# Editing a minibinder against a uracil-DNA glycosylase-like protein

The target is a uracil-DNA glycosylase-like domain-containing protein from Actinomycetes, possibly a single domain of it.

Target sequence: MSQGPEGYDAGPYVPEGAGLRALRDAAAGCQGCPLYREATQTVFGAGDTSARMLLVGEQPGDQEDRQGRPFVGPAGGVLDRALGEAGIDPEGTYVTNAVKHFKFEPARRGKRRIHKAPDLKEIRACKPWLAEERAAMHAGLVADLKVAARLLG

Starting binder sequence: SSSSSSDDAAFDRMFSAMERMWARFRRRGRRRGRGRFPVMIIRDLSSLEPEPLRDRDGEPLGPEALD

Modelled complex:
């Protein structure tokens, strides 16, 4: 398996020509950086290609790691309120993180796992997933514009 | 040359801008309070300059908002 410097590269795990659902399924098996070893699961983005706003956080938190969905913990609540105050329809957004695995300090008994900022190498290793998420959103936009062009002709 | 190469370069510039913004938030440390959650908005999917999402006080949403 080809890996970048020190084995940090998600690229080999990304399927060619995949739609968003296939990307999400493939990301579940990503070992492109060491974070998969301690995280409960991959947390991929949520939304579909009809969205026109892409929201990118840093990484999943404890609740996201447990549930396998982005922005379902306290950060998600803050984001939801901010979107509401800004008048942004959540159905018009695709939400994701730069890093798809939760990084944390070893948990103390009875305590929530403490978030730990990912290193630049971990962020860059996960970059291919974000590139494909953006590409999928762009393809959805182009498809909608082609429909609009036909209606105007 | 291929138009997909041009799209890759645009994504790389956008990603580098996000890296710089996240590094800036890390250097400011972990401060309790305000919604300083580094969520980046990419409204125009061709944009090279992502912007941080901000709260009603104009402060970037950061990880400290949820302490």
């Amino acid at each position: 398996m080809s890996q970048g410097p020190e084995g940090y590269d998600a690229g080999p795990y990304v399927p060619e020509g995949a739609g968003l659902r296939a990307l999400r399924d493939a990301a579940a098996g990503c070992q492109g950086c060491p974070l998969y070893r301690e995280a409960t699961q991959t947390v991929f983005g949520a939304g579909d290609t009809s969205a026109r706003m892409l929201l990118v956080g840093e990484q999943p938190g404890d609740q996201e790691d447990r549930q396998g969905r982005p922005f379902v913990g306290p950060a998600g609540g803050v984001l939801d309120r901010a979107l509401g105050e800004a008048g942004i329809d959540p159905e018009g957004t695709y939400v994701t993180n730069a890093v798809k695995h939760f990084k944390f300090e070893p948990a103390r008994r009875g305590k929530r796992r403490i978030h730990k900022a990912p290193d630049l190498k971990e962020i860059r290793a996960c970059k291919p997933w974000l590139a494909e998420e953006r590409a999928a959103m762009h393809a959805g936009l182009v498809a909608d514009l082609k429909v609009a062009a036909r209606l105007l002709g | 040359s291929s138009s997909s190469s041009s799209d890759d370069a645009a994504f790389d510039r956008m990603f580098s801008a996000m890296e710089r913004m996240w590094a800036r938030f890390r250097r400011r440390g972990r401060r309790r309070g305000r919604g300083r959650f580094p969520v980046m908005i990419i409204r125009d999917l061709s944009s090279l300059e992502p912007e941080p999402l901000r709260d009603r006080d104009g402060e970037p949403l950061g990880p400290e908002a949820l302490d």

Every structure and outcome here reflects a computer prediction of the interface, with nothing measured at the bench.

## Candidate 1

The edit is L to D at position 66, in the binder's C-terminal loop, where leucine rests on target P74 and A75. Placed in the starting design, our first reference, it shifts predicted binding favorably.

The binder repositions, and D66 lies at the fringe of target R112 and I114. Binder F37 and L48 gain target E58 and R134, respectively, while binder W22 and R26 lose E58. Aspartate may suit the nearby positive charge, though the benefit could come from the rearrangement. This candidate becomes the reference.

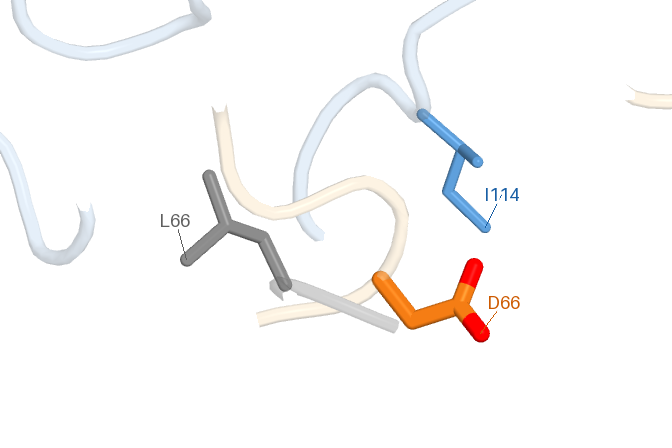
L to D at position 66 near target I114, with the old binder laid onto the new pose (old side chain gray, new orange, target residues blue). Each close-up shows one of several predicted models, with close polar atoms joined by dashes; the text counts only contacts that most of the models share.

## Candidate 2

The edits are M to F at position 18, E to D at position 19 and V to A at position 39. In the binder's helix, M18 touches target V56, while E19 lies against target L120 and forms a salt bridge with R124. Loop residue V39 meets target F71. The variant probably binds far less strongly, by this prediction.

No reliable pose emerges. A bulky ring, a shorter acid and a smaller hydrophobic group could each spoil the fit, and their effects cannot be separated. The reference stays.

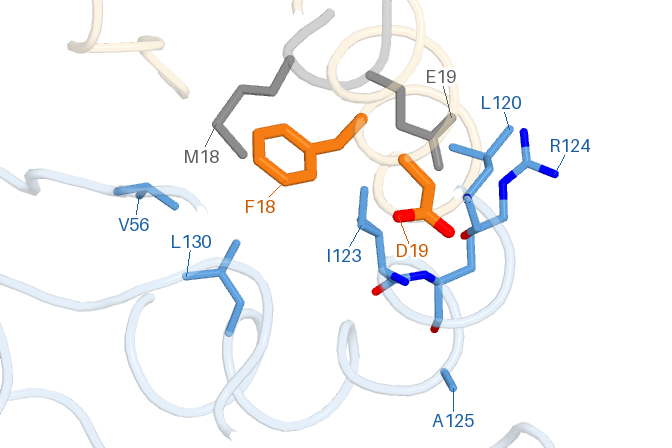
M to F at position 18 and E to D at position 19, laid onto the earlier pose near target V56, L120 and R124.

## Candidate 3

The edit is W to F at position 22, where the helix's tryptophan contacts target V56, A98 and I123. With it, the binder is expected to bind less tightly.

F22 sits against target G57, E58 and A98 in an altered pose. Binder R26 regains its salt bridge to target E58, but binder F37, L45 and L48 lose contacts. In this background, the smaller ring may reseat the helix at the loops' expense. The edit is dropped.

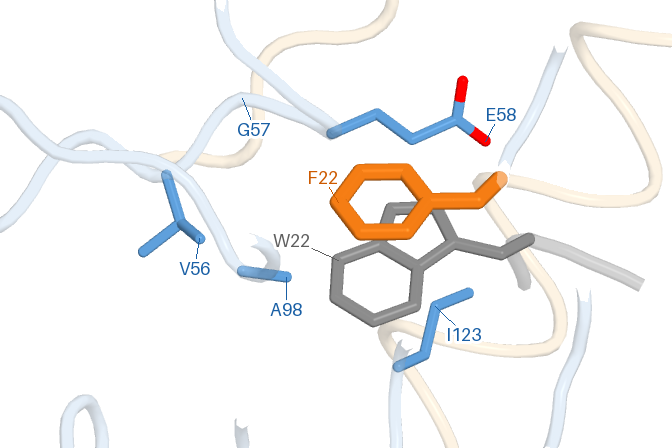
W to F at position 22 among target V56, G57, E58, A98 and I123.

## Candidate 4

The edit is F to K at position 15, a helix residue nestled against target I123, K127 and L130. In the reference, it shifts predicted binding very unfavorably.

The complex has no dependable placement. Lysine likely fails because it removes a broad hydrophobic surface and brings positive charge toward target K127. F15 stays.

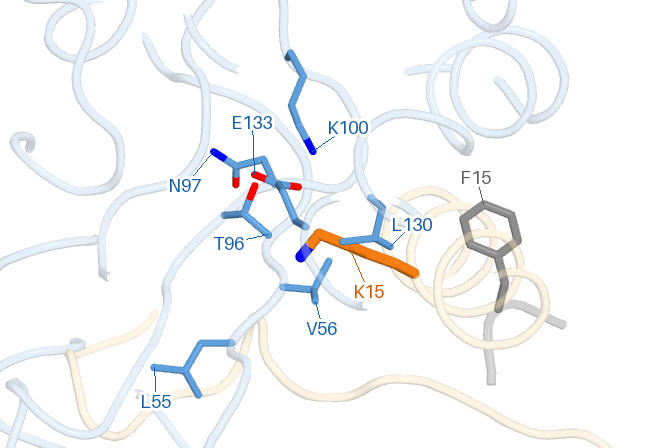
F to K at position 15, laid onto the earlier pose with target L55, V56, L130 and E133.

## Candidate 5

The edit is S to R at position 1, the binder's N-terminus, which has no lasting contact with the target. The variant is predicted to bind about as strongly.

Arginine finds no stable partner either, so this end probably contributes little. The reference is unchanged.

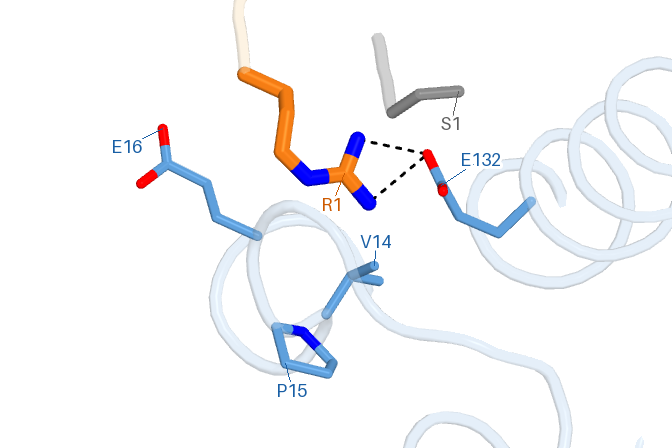
S to R at position 1, with the old binder laid onto the new pose and target V14, P15, E16 and E132 drawn.

## Candidate 6

The edits are W to F at position 22, P to I at position 63 and D to Q at position 67. W22 contacts target V56, A98 and I123. In the terminal loop, P63 grazes target E58, Q59 and A75, and D67 grazes P74 and R112. With these edits, the binder is expected to bind more tightly.

F22 again meets target G57, E58 and A98. I63 settles on target A75, while Q67 leans on P74 and hydrogen-bonds through its backbone to R112. Binder R26 pairs with target E58, and binder V39 and L53 gain target L79 and A82. Since F22 alone was unfavorable, one or both loop edits probably compensate or cooperate with it. All three enter the reference.

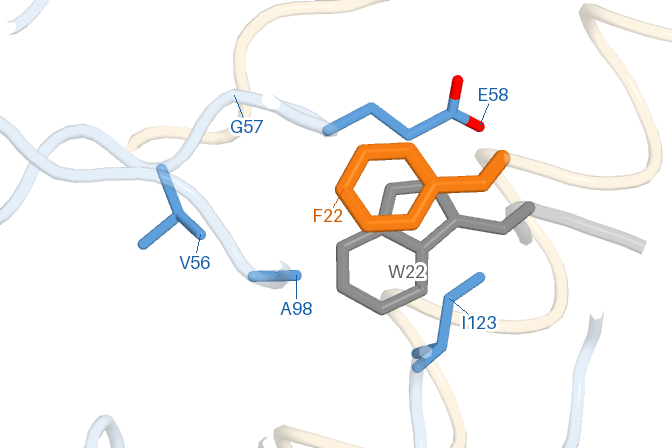
W to F at position 22 beside target V56, G57, E58, A98 and I123.

## Candidate 7

The edits, all in loops, are R to V at position 43, L to F at position 61 and A to L at position 65. R43 skims target R52, M53 and I88, L61 lies on V78 and A82, and A65 touches H115. Together they shift modelled binding sharply for the worse.

The pose moves. V43 pairs its backbone with target L54, and L65 reaches target F71, A75, V78 and L79. However, F61 disengages and binder V39 loses F71 and L79, so L65 may simply displace an existing anchor. None is kept.

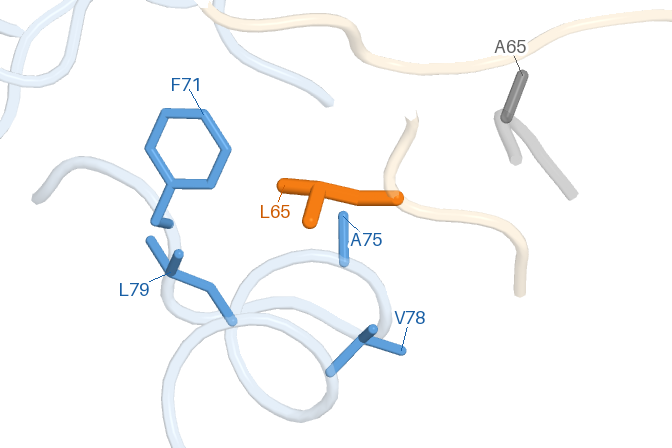
A to L at position 65 by target F71, A75, V78 and L79, with the old binder laid onto the new pose.

## Candidate 8

The edits are D to Y at position 12, F to M at position 22 and Q to N at position 67. In the helix, D12 forms a salt bridge with target K127, and F22 covers G57, E58 and A98. Q67 engages target P74 and R112. The prediction is that this variant binds much less strongly.

No trustworthy pose results. Losing a charge pair and a rigid ring may unsettle the helix, but no edit can be singled out. The reference holds.

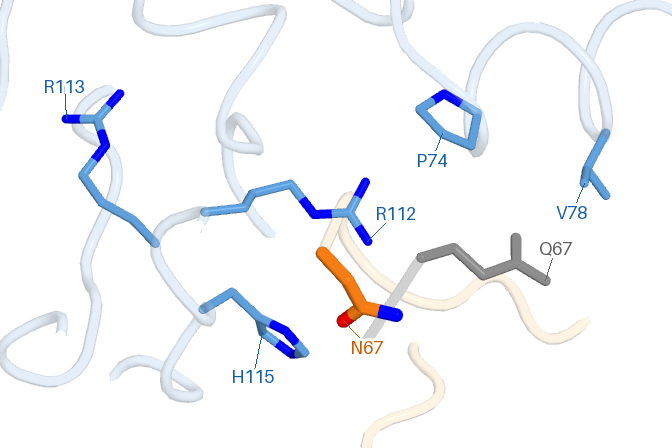
Q to N at position 67 near target P74, V78, R112, R113 and H115.

## Candidate 9

The edit is L to F at position 61, where leucine lies across V78 and A82 on a target helix. With it, the binder is expected to bind far less tightly.

F61 retains only A82, and binder L53 loses its hold on that residue. The flat, larger ring probably fits this surface less well than branched leucine. L61 stays.

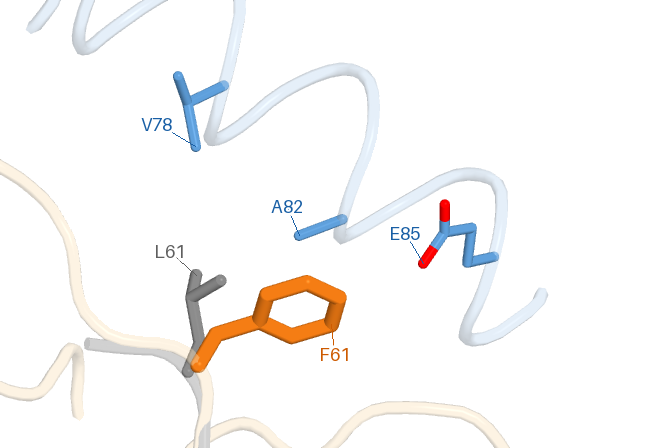
L to F at position 61 beside target V78, A82 and E85.

## Candidate 10

The edits are A to R at position 17, R to V at position 43 and D to L at position 66. Helix residue A17 has no steady partner, R43 brushes target R52, M53 and I88, and D66 brushes R112 and I114. In the reference, they shift predicted binding unfavorably.

R17 remains unengaged. In a changed pose, V43 and L66 make backbone hydrogen bonds to target L54 and A75, and L66 also touches V78. These gains may not repay binder V39's loss of target F71 and L79. The edits are discarded.

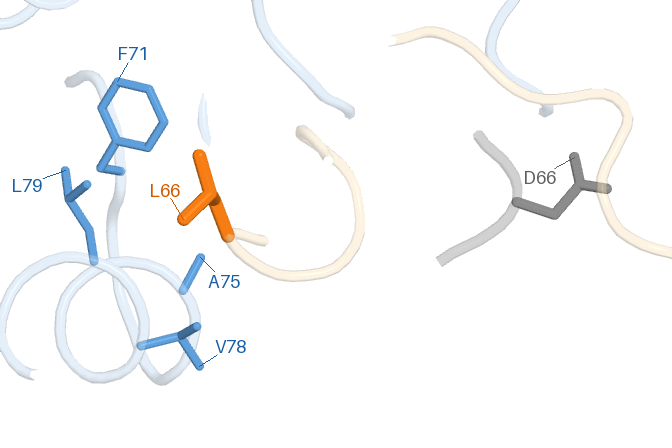
D to L at position 66 near target F71, A75, V78 and L79, with the old binder laid onto the new pose.

## Candidate 11

The edit is S to E at position 46, a loop residue without a consistent target contact. The variant's computed binding is about as strong.

E46 hydrogen-bonds to target H138, perhaps gaining little because water competes for such bonds. The reference keeps serine.

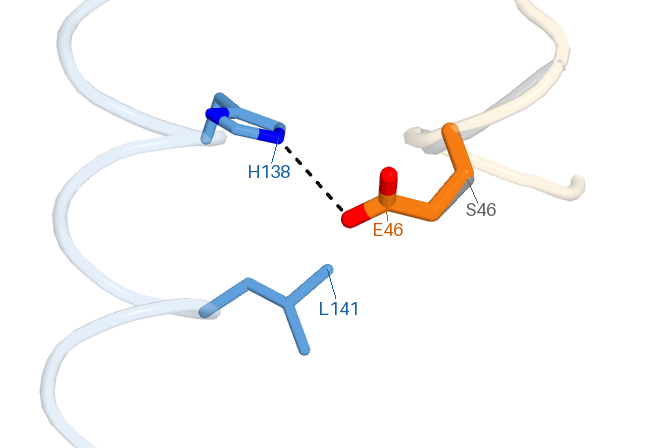
S to E at position 46 near target H138 and L141.

## Candidate 12

The edits are M to L at position 14, I to Y at position 42 and Q to N at position 67. Helix residue M14 just reaches target L130, strand residue I42 meets L54 through both backbone and side chain, and Q67 engages P74 and R112. With these edits, the binder is expected to bind much less tightly.

L14 grazes target R134, Y42 keeps L54 and adds V56, and N67 moves to I114. Binder L48 and L53 lose target R134 and A82. Loosened loops could explain the drop, though the responsible edit is unclear. None carries forward.

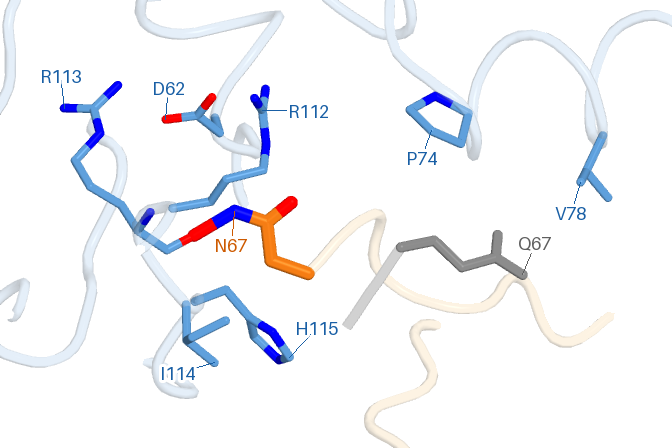
Q to N at position 67 among target P74, R112, I114 and H115.

## Candidate 13

The edit is R to V at position 43, just past the binder's strand, where arginine only lightly contacts target R52, M53 and I88. Placed alone in the reference, it shifts predicted binding very unfavorably.

V43 hydrogen-bonds through its backbone to target L54, but the pose moves, and binder F37, V39 and L48 lose target E58, L79 and R134. Valine favors strand conformations and may pull the adjoining loops out of place. R43 stays.

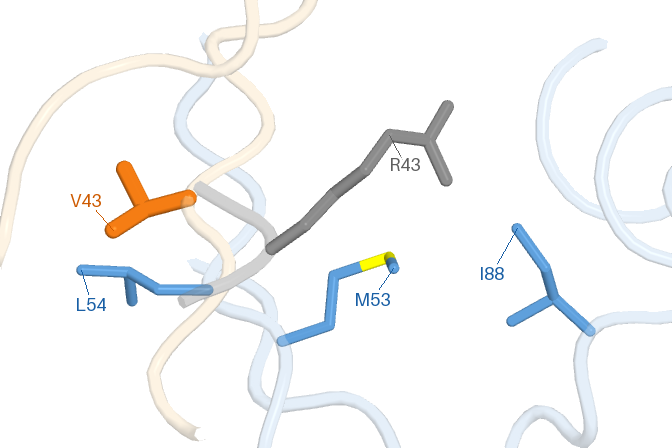
R to V at position 43 near target M53, L54 and I88.

## Candidate 14

The edit is A to L at position 65, where alanine rests against target H115. The variant is modelled as binding about as strongly.

L65 keeps H115 and adds target Q59 and G61, while binder D66 hydrogen-bonds to H115. These fairly polar surroundings may offer leucine little reward. The reference is unchanged.

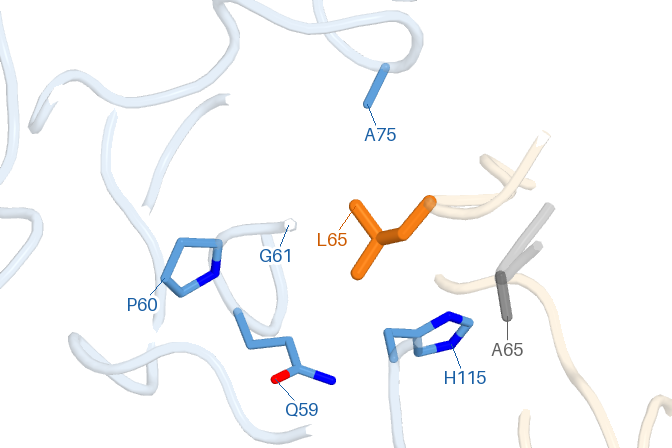
A to L at position 65 near target Q59, P60, G61 and H115.

## Candidate 15

The edit is R to Y at position 36, in the arginine-rich loop between the binder's helix and strand, with no persistent target contact. With it, the binder is expected to bind more tightly.

Y36 also lacks a steady partner, but neighboring F37 gains target G57 and F71. Binder L61 and Q67 give up target A82 and P74. The benefit seems indirect, perhaps through a better-seated F37 or less charge repulsion within the loop. This candidate becomes the reference.

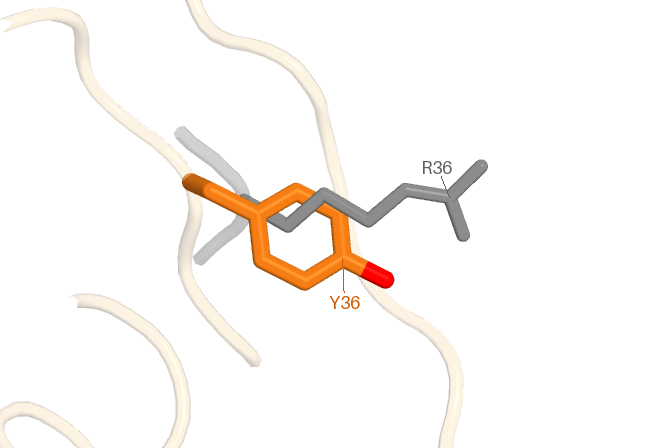
R to Y at position 36, with no target residue close enough to draw.

## Candidate 16

The edits are G to R at position 35, R to V at position 43 and L to F at position 61. G35 skims target H115, R43 skims R52, M53 and I88, and L61 sits on V78. In the reference, they shift computed binding strongly for the worse.

R35 and V43 make only glancing contacts, F61 comes away, and binder F37 leaves target G57 and E58. V43 and F61 were each costly alone, so R35 need not be at fault. The reference stands.

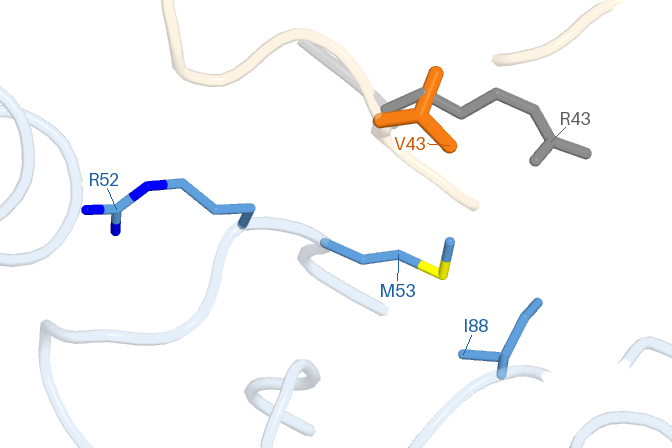
R to V at position 43 beside target R52, M53 and I88.

## Candidate 17

The edit is A to L at position 65, now alongside Y36, with alanine still touching target H115. The variant probably binds less strongly, according to the prediction.

L65 has no stable contact. Binder F37 trades target G57 and E58 for A75 and V78, and binder R26 loses its hydrogen bond to target P118. Leucine was neutral in candidate 14, so its effect appears to depend on the surrounding loops. A65 stays.

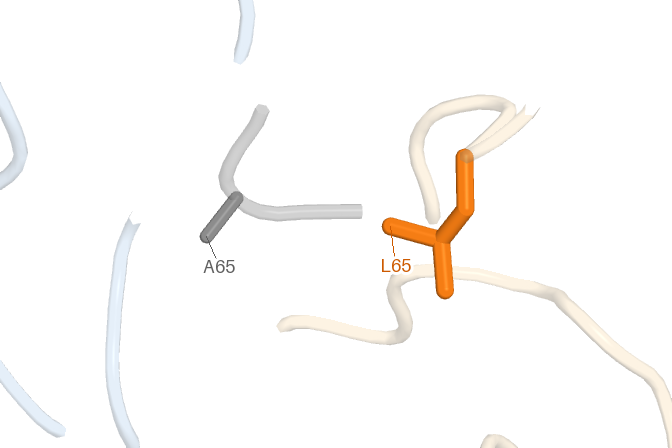
A to L at position 65, with the old binder laid onto the new pose and no target residue close enough to draw.

## What this target wants

The best design is candidate 15, with a confidently modelled interface and far better predicted binding than the start. It carries W to F at position 22, R to Y at position 36, P to I at position 63, L to D at position 66 and D to Q at position 67.

Final binder sequence: SSSSSSDDAAFDRMFSAMERMFARFRRRGRRRGRGYFPVMIIRDLSSLEPEPLRDRDGEPLGIEADQ

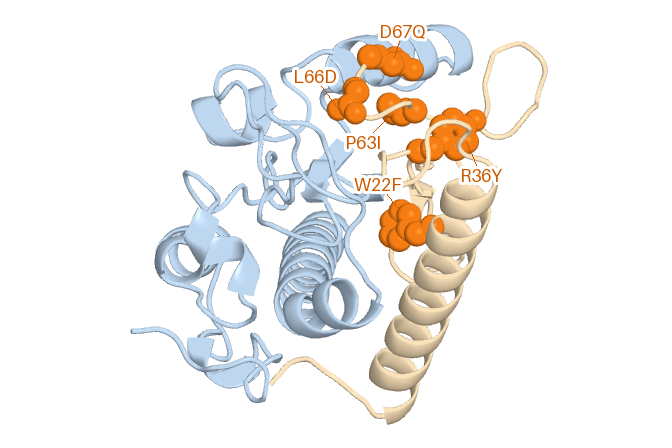
The final complex, with the target pale blue, the binder pale orange and side chains that differ from the start as orange spheres.

The predictions favor a binder helix with hydrophobic F11, F15 and M18 against the target surface formed by V56, I123, K127 and L130. Binder D7, D12, E19 and R26 supply complementary charges for target R134, K127, R124 and E58, respectively. Of these positions, only 15 is tested alone, and the others rest mainly on modelled contacts.

They also favor a short binder strand whose M40 and I42 pair with the backbone of target V56 and L54, preceded by hydrophobic F37 and V39 on target F71. In the terminal loop, aliphatic L53, L61 and I63 cover the target helix from A75 to L83, while small A65 and acidic D66 meet target H115. Y36 helps without a steady contact, and F22 is favored only as part of the set with I63 and Q67.

The predictions disfavor lysine at binder position 15, valine at 43, phenylalanine at 61 and, once Y36 is present, leucine at 65. A new contact tends to bring no predicted gain when it comes with the loss of established ones elsewhere.